Designing a minibinder against a Streptococcus mutans XerD-like recombinase domain

This site posed a problem of mixed chemistry: aromatic and aliphatic side chains lay among glutamates and arginines, so a binder had to cover nonpolar surface while accommodating the charges beside it. The target was the Tyr recombinase domain of the XerD-like tyrosine recombinase from Streptococcus mutans serotype c. All structures and binding outcomes here were computed, and none was checked by experiment.

Target sequence: PLLTPAYQEVDLSVLYRKIGDSKGQLIALLIVELGLSPSEIIQLKWENIALEFQVLTIVNEKVMRILEIPQLLLPYLEGEHKAVYLFDNKGEAYSRQWLFQKLNYYLASVDLSQMTAQKLREQYIIKEKNKGTAILDLTRKLGLKSPVTLEKYFKN

Starting 66-residue minibinder: MSEKERIARNKALRKPLRPIMLAVRNALAEAFRKADETPSKKDKKFYEDVGRGFVLIMIELIKLVN

Co-folded model of the target and the binder:
């Protein structure tokens, strides 16, 4: 008998219902579409983003990497941005606790209280696997040093 | 040069640099693909080093246009 549960995509279409709904919405979208960690999100600067080329860079971690910004995220990032950070606290980054508070408040407001940042990042992994992304490519997209933590999603 | 003038100059570089930035993005993807496909540990390290080099170049190009 098969004892390994299937990892399944959850219907998260509500996350796209209203462009610019809240900071929590953008946080959720950055996790589910780009696989960013809370630490990476609070450190993300506008200078790390080039929307014209649909490129975002992660430069504040052990593994520097480049991510393609999916087309559906572009409307959420458009406009003139004078601040240093995407989530700017008077020129400084917010804390991870601030991020979790904003994220969890938003998720509750759209009836997704059972979701967490970790579960949203898991949904990114599942979606990429289902699209056919190879495990080593996904390892690089997530900034991981090895595929070990991803292996459970790729076995049956 | 004022900060406002520097930002405007940097943003003006976006159009002329676009084909270069797209080429760099495509090159890094190809280098990592080759690294994943090769059975040779020596060739794998070579292509991974090349891919990382292009990542660093792209990071600097993005800074240049911002």
């Amino acid at each position: 008998p098969l004892l390994t549960p299937a990892y399944q995509e959850v219907d998260l279409s509500v996350l796209y219902r209203k462009i610019g709904d809240s900071k929590g919405q953008l946080i959720a979208l950055l996790i589910v579409e780009l696989g960013l960690s809370p630490s990476e999100i609070i450190q993300l600067k506008w200078e790390n983003i080039a929307l014209e080329f649909q490129v975002l860079t992660i430069v504040n971690e052990k593994v520097m990497r480049i991510l393609e910004i999916p087309q559906l995220l572009l409307p959420y990032l458009e406009g003139e941005h004078k601040a240093v950070y995407l989530f700017d606290n008077k020129g400084e980054a917010y804390s991870r606790q601030w991020l979790f508070q904003k994220l969890n408040y938003y998720l509750a407001s759209v009836d997704l209280s059972q979701m967490t940042a970790q579960k949203l990042r898991e949904q990114y992994i599942i979606k990429e696997k289902n699209k056919g992304t190879a495990i080593l490519d996904l390892t690089r997209k997530l900034g991981l040093k090895s595929p070990v933590t991803l292996e459970k999603y790729f076995k049956n | 040069m004022s900060e406002k003038e520097r930002i405007a100059r940097n943003k003006a570089l976006r159009k002329p640099l676009r084909p270069i930035m797209l080429a760099v993005r495509n090159a890094l993807a190809e280098a990592f693909r080759k690294a994943d496909e090769t059975p040779s540990k020596k060739d794998k390290k070579f292509y991974e080093d090349v891919g990382r080099g292009f990542v660093l170049i792209m990071i600097e190009l993005i800074k240049l246009v911002n």

The binder's first helix ran past target E80, E52 and F53 to L136 and R140. Its second helix lay against target strand residues V55, T57, R65 and I66 and neighboring loops. Each variant was compared with the reference, the best design up to that point, initially the starting sequence.

Variant 1. V55->E, in the binder's second helix, left predicted binding about unchanged. Glutamate kept valine's contacts with target R65 and I66 and added a hydrogen bond to the I66 backbone. Elsewhere, binder R52 gained a hydrogen bond to the target M64 backbone, but binder D36 lost its salt bridge to target R140. Gains and losses may have cancelled.

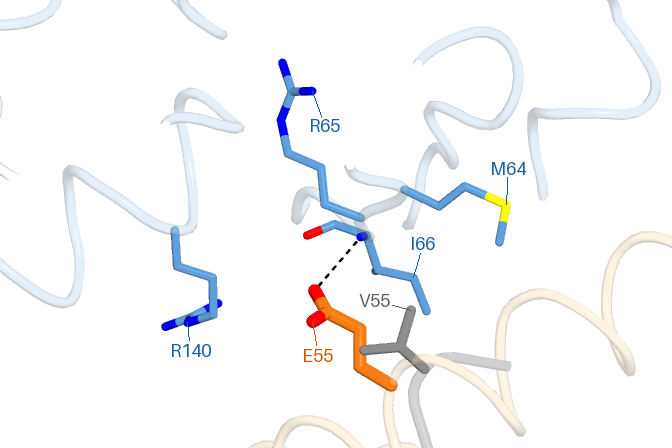
Binder V55->E with target M64, R65, I66 and R140; in close-ups the old side chain is gray, the new one orange and target residues blue. Throughout, dashed lines are the polar contacts of just the one model drawn; the discussion ignores those that don't recur across predictions.

Variant 2. With I62->L in the second helix, computed binding went down. Isoleucine had rested against target N48, A50 and V55, whereas the variant could not be placed reliably. Leucine is equally nonpolar but branches farther from the backbone, suggesting that shape mattered here.

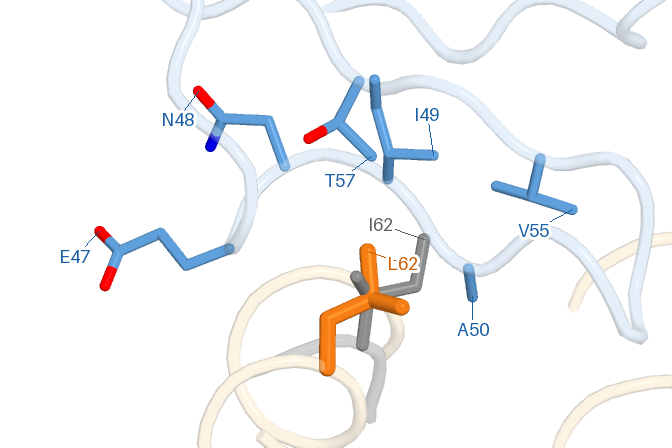
Binder I62->L with target N48, I49, A50 and V55.

Variant 3. K11->F, in the first helix, was predicted to impair binding. Lysine had formed a salt bridge with target E80, which phenylalanine cannot make. That loss was a plausible cause, although the variant's position on the target was uncertain.

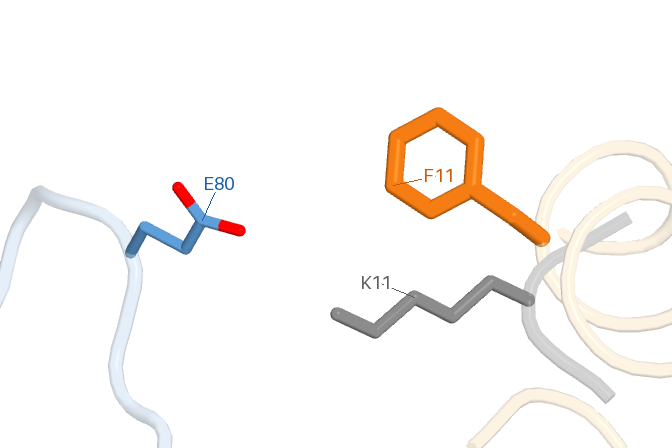
Binder K11->F with target E80.

Variant 4. The first-helix pair R14->K/R18->K performed about like the reference in silico. Binder R14 had formed a salt bridge with target E52, and R18 had leaned on target F53. Lysines retain the charge, but no dependable bound arrangement emerged, so the tie was weak evidence that they could do the same work.

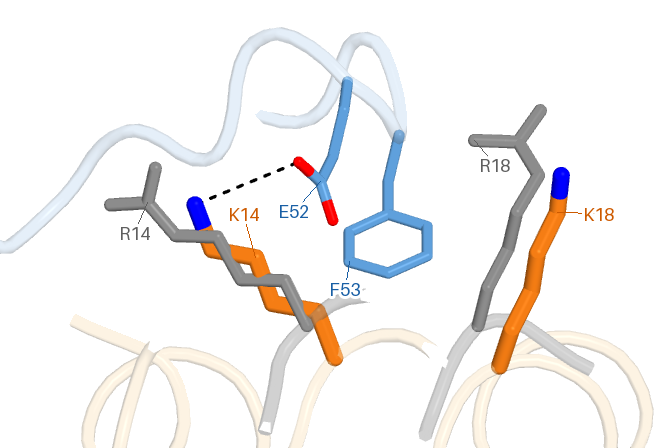
Binder R14->K/R18->K with target E52 and F53.

Variant 5. Predicted binding was reduced by M21->R in the first helix. Methionine had supplied a flexible, nonpolar partner for the ring of target F53. The variant's placement was doubtful; the cost of partly burying a charge there was one possible explanation.

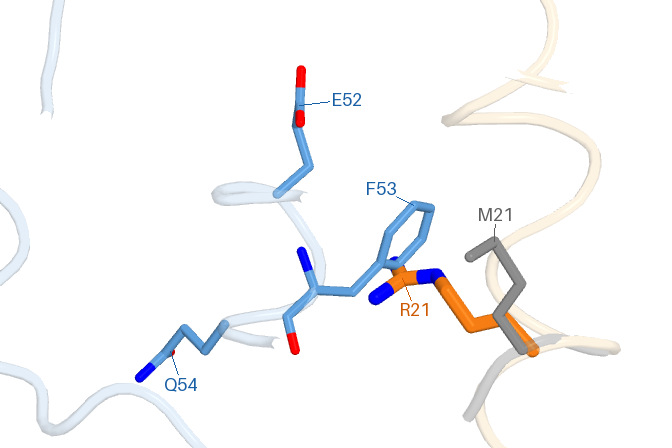
Binder M21->R, overlaid on the earlier design's pose, with target E52, F53 and Q54.

Variant 6. N66->R, at the binder's C-terminus, underperformed in silico. Asparagine had hydrogen-bonded to the backbone of target E47 and I49. Arginine gave no trustworthy model of the complex and was perhaps too long to reproduce those close contacts.

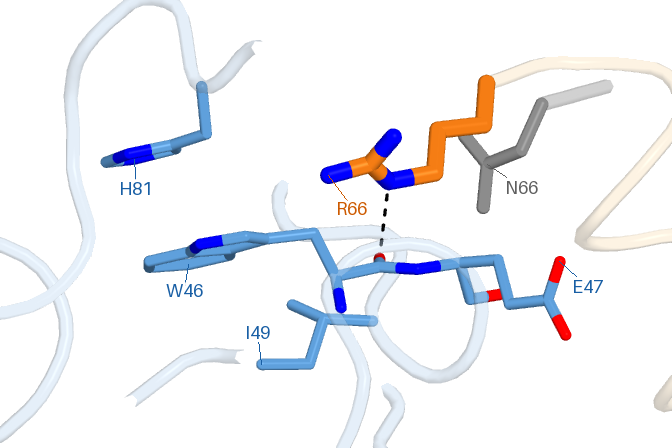
Binder N66->R with target W46, E47 and I49.

Variant 7. Computed binding fell with V55->K in the second helix. Valine had touched target R65 and I66, and the lysine variant had no reliable placement. Since glutamate had been tolerated here, repulsion from R65 was a likelier cause than polarity itself.

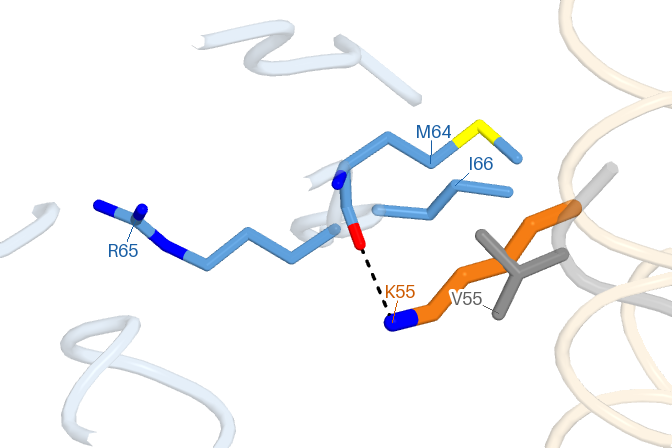
Binder V55->K with target M64, R65 and I66.

Variant 8. R18->Y, in the first helix, made little difference to predicted binding. Tyrosine lay against target F53 as arginine had. Both offer a flat group to an aromatic ring, which may explain the even exchange. The starting design remained the reference.

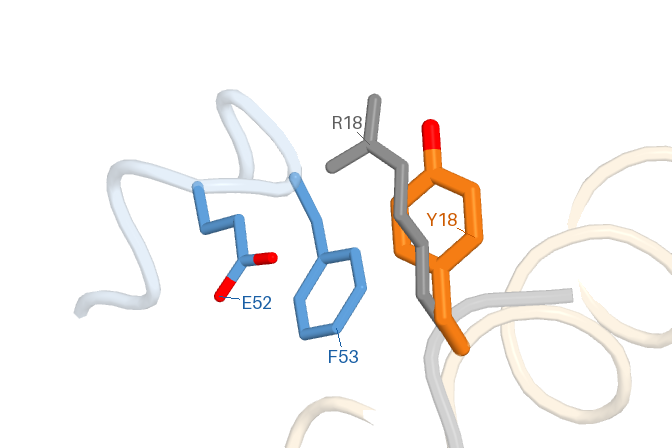
Binder R18->Y with target E52 and F53.

Variant 9. R25->L, in the first helix, improved predicted binding by a large margin. Arginine had only grazed target F53 and V55, while leucine settled against F53. Replacing a poorly engaged charge with a compact hydrocarbon probably suited this nonpolar patch, even though binder I62 lost contact with target V55. This variant became the reference.

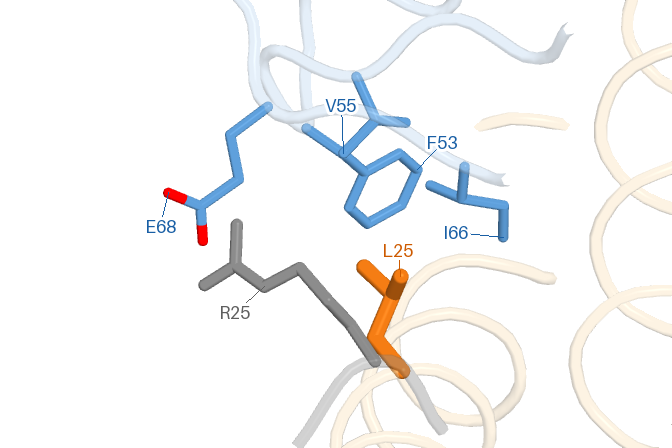
Binder R25->L with target F53, V55, I66 and E68.

Variant 10. After I59->A in the second helix, computed binding was essentially level. Isoleucine had reached target T57, V59 and M64; alanine reached only T57, and binder N66 lost its hydrogen bond to the target E47 backbone. The lost contacts apparently contributed little, but the substitution was not kept.

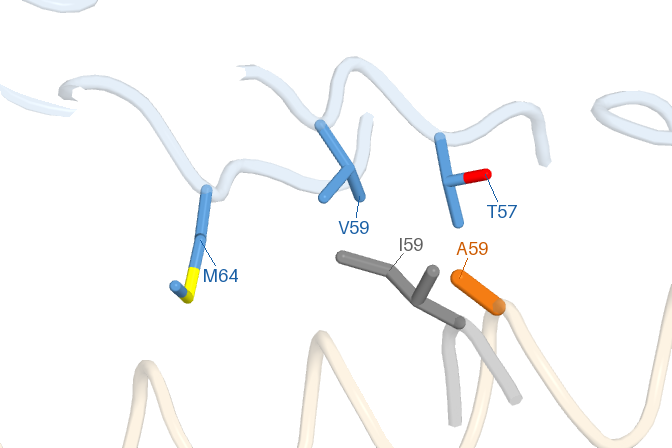
Binder I59->A with target T57, V59 and M64.

Variant 11. R52->F/I59->L, both in the second helix, was predicted to impair binding severely. Binder R52 had made no lasting target contact, while I59 had touched target T57, V59 and M64. The variant could not be positioned with confidence, and this result alone did not separate the substitutions.

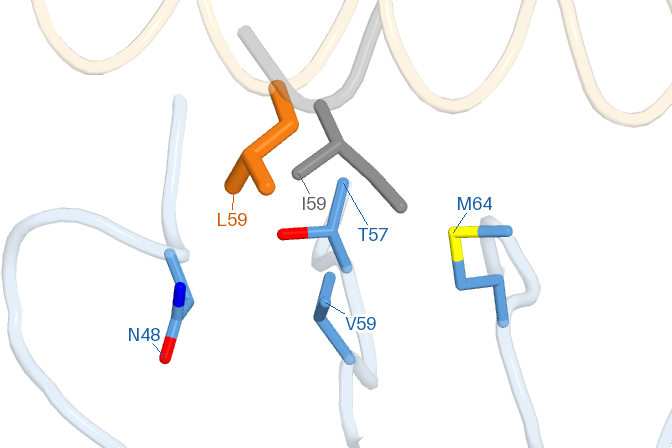
The binder's I59->L substitution with target N48, T57, V59 and M64.

Variant 12. I59->L alone sharply reduced predicted binding. Again, isoleucine's fit against target T57, V59 and M64 gave way to an uncertain complex, so leucine was sufficient for a large loss without R52->F. Because alanine had been tolerated, awkward branching seemed a better explanation than missing contacts.

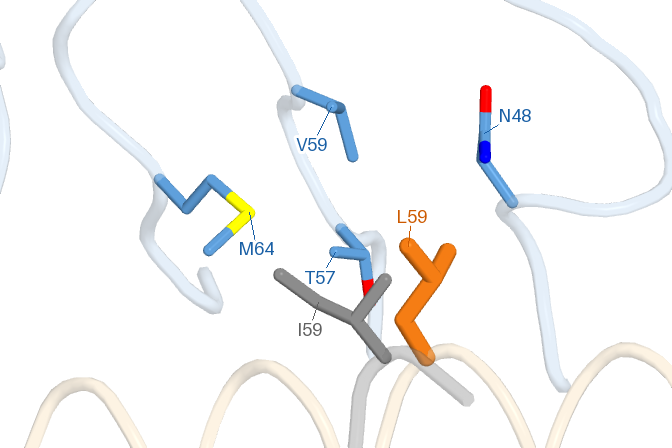
Binder I59->L with target N48, T57, V59 and M64.

Variant 13. R18->W, in the first helix, underperformed badly in silico. In this reference, arginine both touched target F53 and formed a salt bridge with target E52; the tryptophan variant found no convincing position. Uncharged tyrosine had been tolerated before R25->L, so the larger ring may have been at fault, though the lost salt bridge could also have mattered.

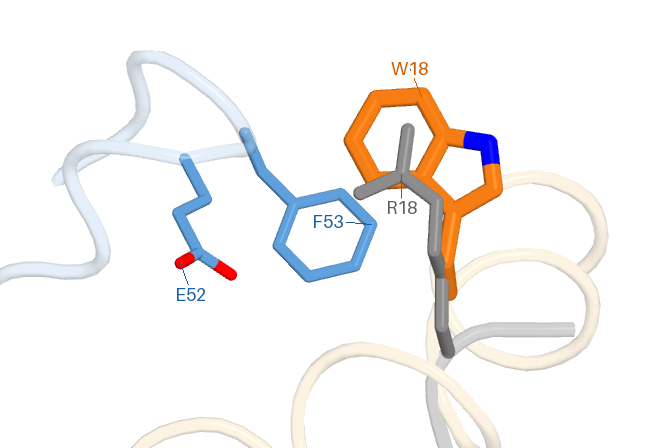
Binder R18->W with target E52 and F53.

Variant 14. Computed binding went up with F32->N in the first helix. Asparagine touched target R140 as phenylalanine had, and a small polar group may have suited that charged neighbor. Binder R14 gained contact with target E52 and binder L25 with target I66, although binder D36 drew near the like-charged target D137. The contacts did not single out a cause. The reference now carried R25->L/F32->N.

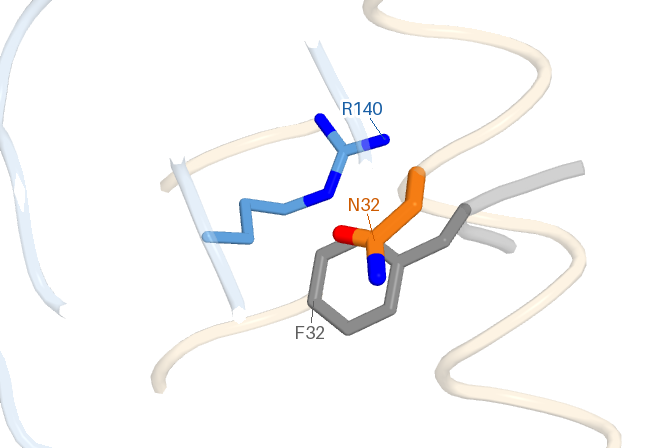
Binder F32->N with target R140.

Variant 15. K63->S, in the second helix, lowered predicted binding. Lysine had lain along target E47, which serine scarcely reached, and binder L28 lost contact with target I66. A long, positive side chain probably suited this acidic edge better.

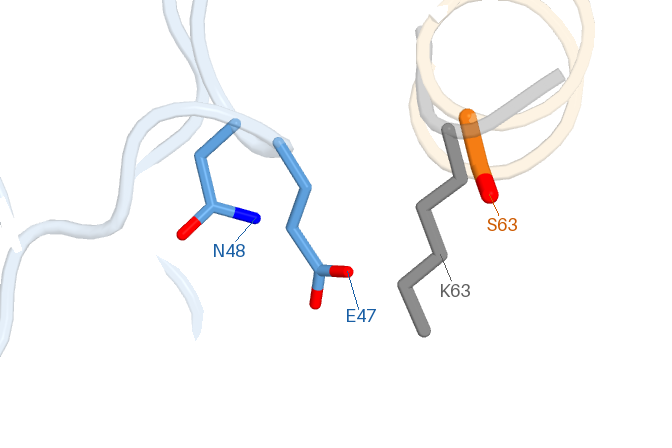
Binder K63->S with target E47 and N48.

Variant 16. I59->L, made in the second helix of the current reference, underperformed in silico. Isoleucine had touched target T57 and V59, whereas leucine held only V59. The penalty was milder than before, but it again suggested a mismatch in shape.

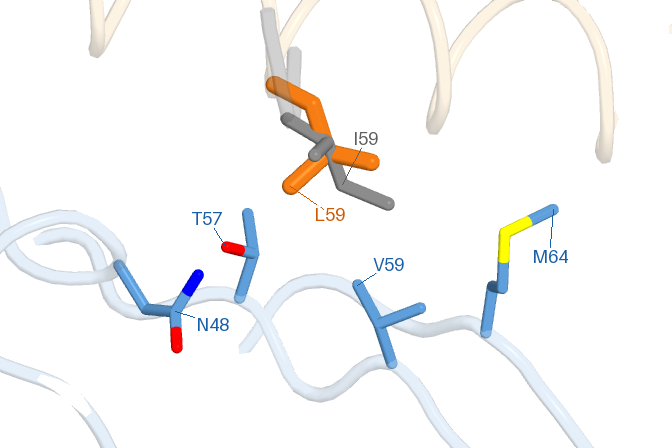
Binder I59->L with target N48, T57, V59 and M64.

Variant 17. L22->R/M58->A, one substitution in each helix, outperformed the reference in silico. Leucine had lacked a persistent target partner, whereas arginine formed a salt bridge with target E68. Alanine gave up most of methionine's contact with target I66. Binder L17 and V65 gained contact with target F53, and L25 with target E68, while binder L28 and V55 left target I66, and I62 left target I49. The charge pair and the smaller side chain could each have helped, but neither was tested alone. Both were kept.

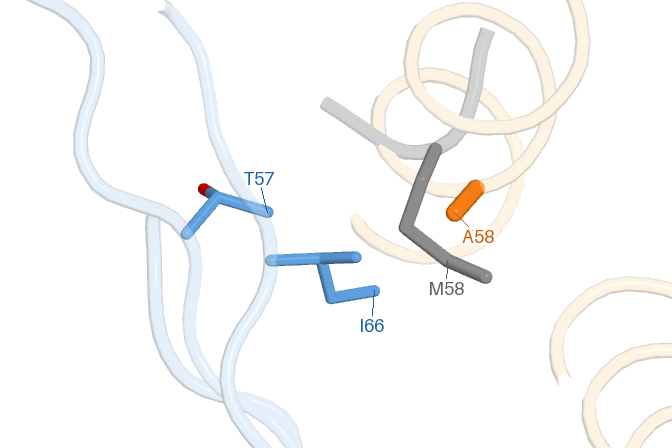
The binder's M58->A substitution with target T57 and I66.

The best design overall carried L22->R/R25->L/F32->N/M58->A. Its modelled interface was confident, and its predicted binding far exceeded that of the starting design.

Final sequence: MSEKERIARNKALRKPLRPIMRAVLNALAEANRKADETPSKKDKKFYEDVGRGFVLIAIELIKLVN

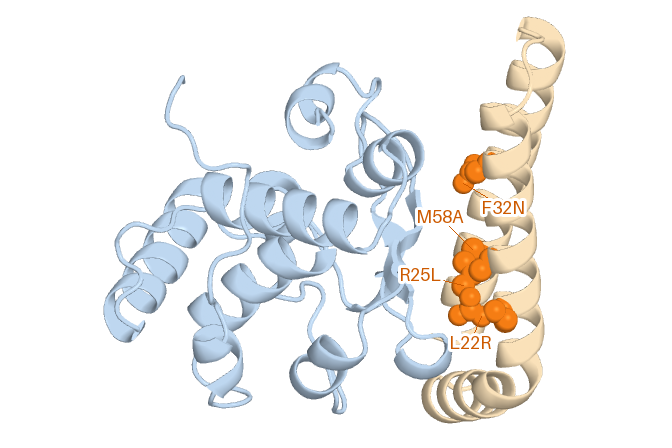
The final complex, with the target pale blue, the binder pale orange and side chains that differ from the start as orange spheres.

For this target, the predictions favored nonpolar cover around target F53 and I66. Leucine at binder position 25 gave the largest gain, and binder L17, M21 and V65 surrounded F53 in the final model. Along the second helix, they favored isoleucine at 62 against target A50 and V55, and isoleucine or alanine at 59 beside target T57.

Around that center, the favored designs had positive side chains near target glutamates: binder R14 and R18 by E52, K63 by E47 and, with less certain credit, R22 by E68. Lysine at 11, originally paired with target E80, was also preferred to phenylalanine. Binder N32 and D36 met target R140, and N66 supplied a short polar group for the target backbone at E47 and I49.

The predictions argued against positive charge at binder positions 21, 25 and 55, tryptophan at 18, serine at 63, arginine at 66, and leucine in place of isoleucine at 59 or 62.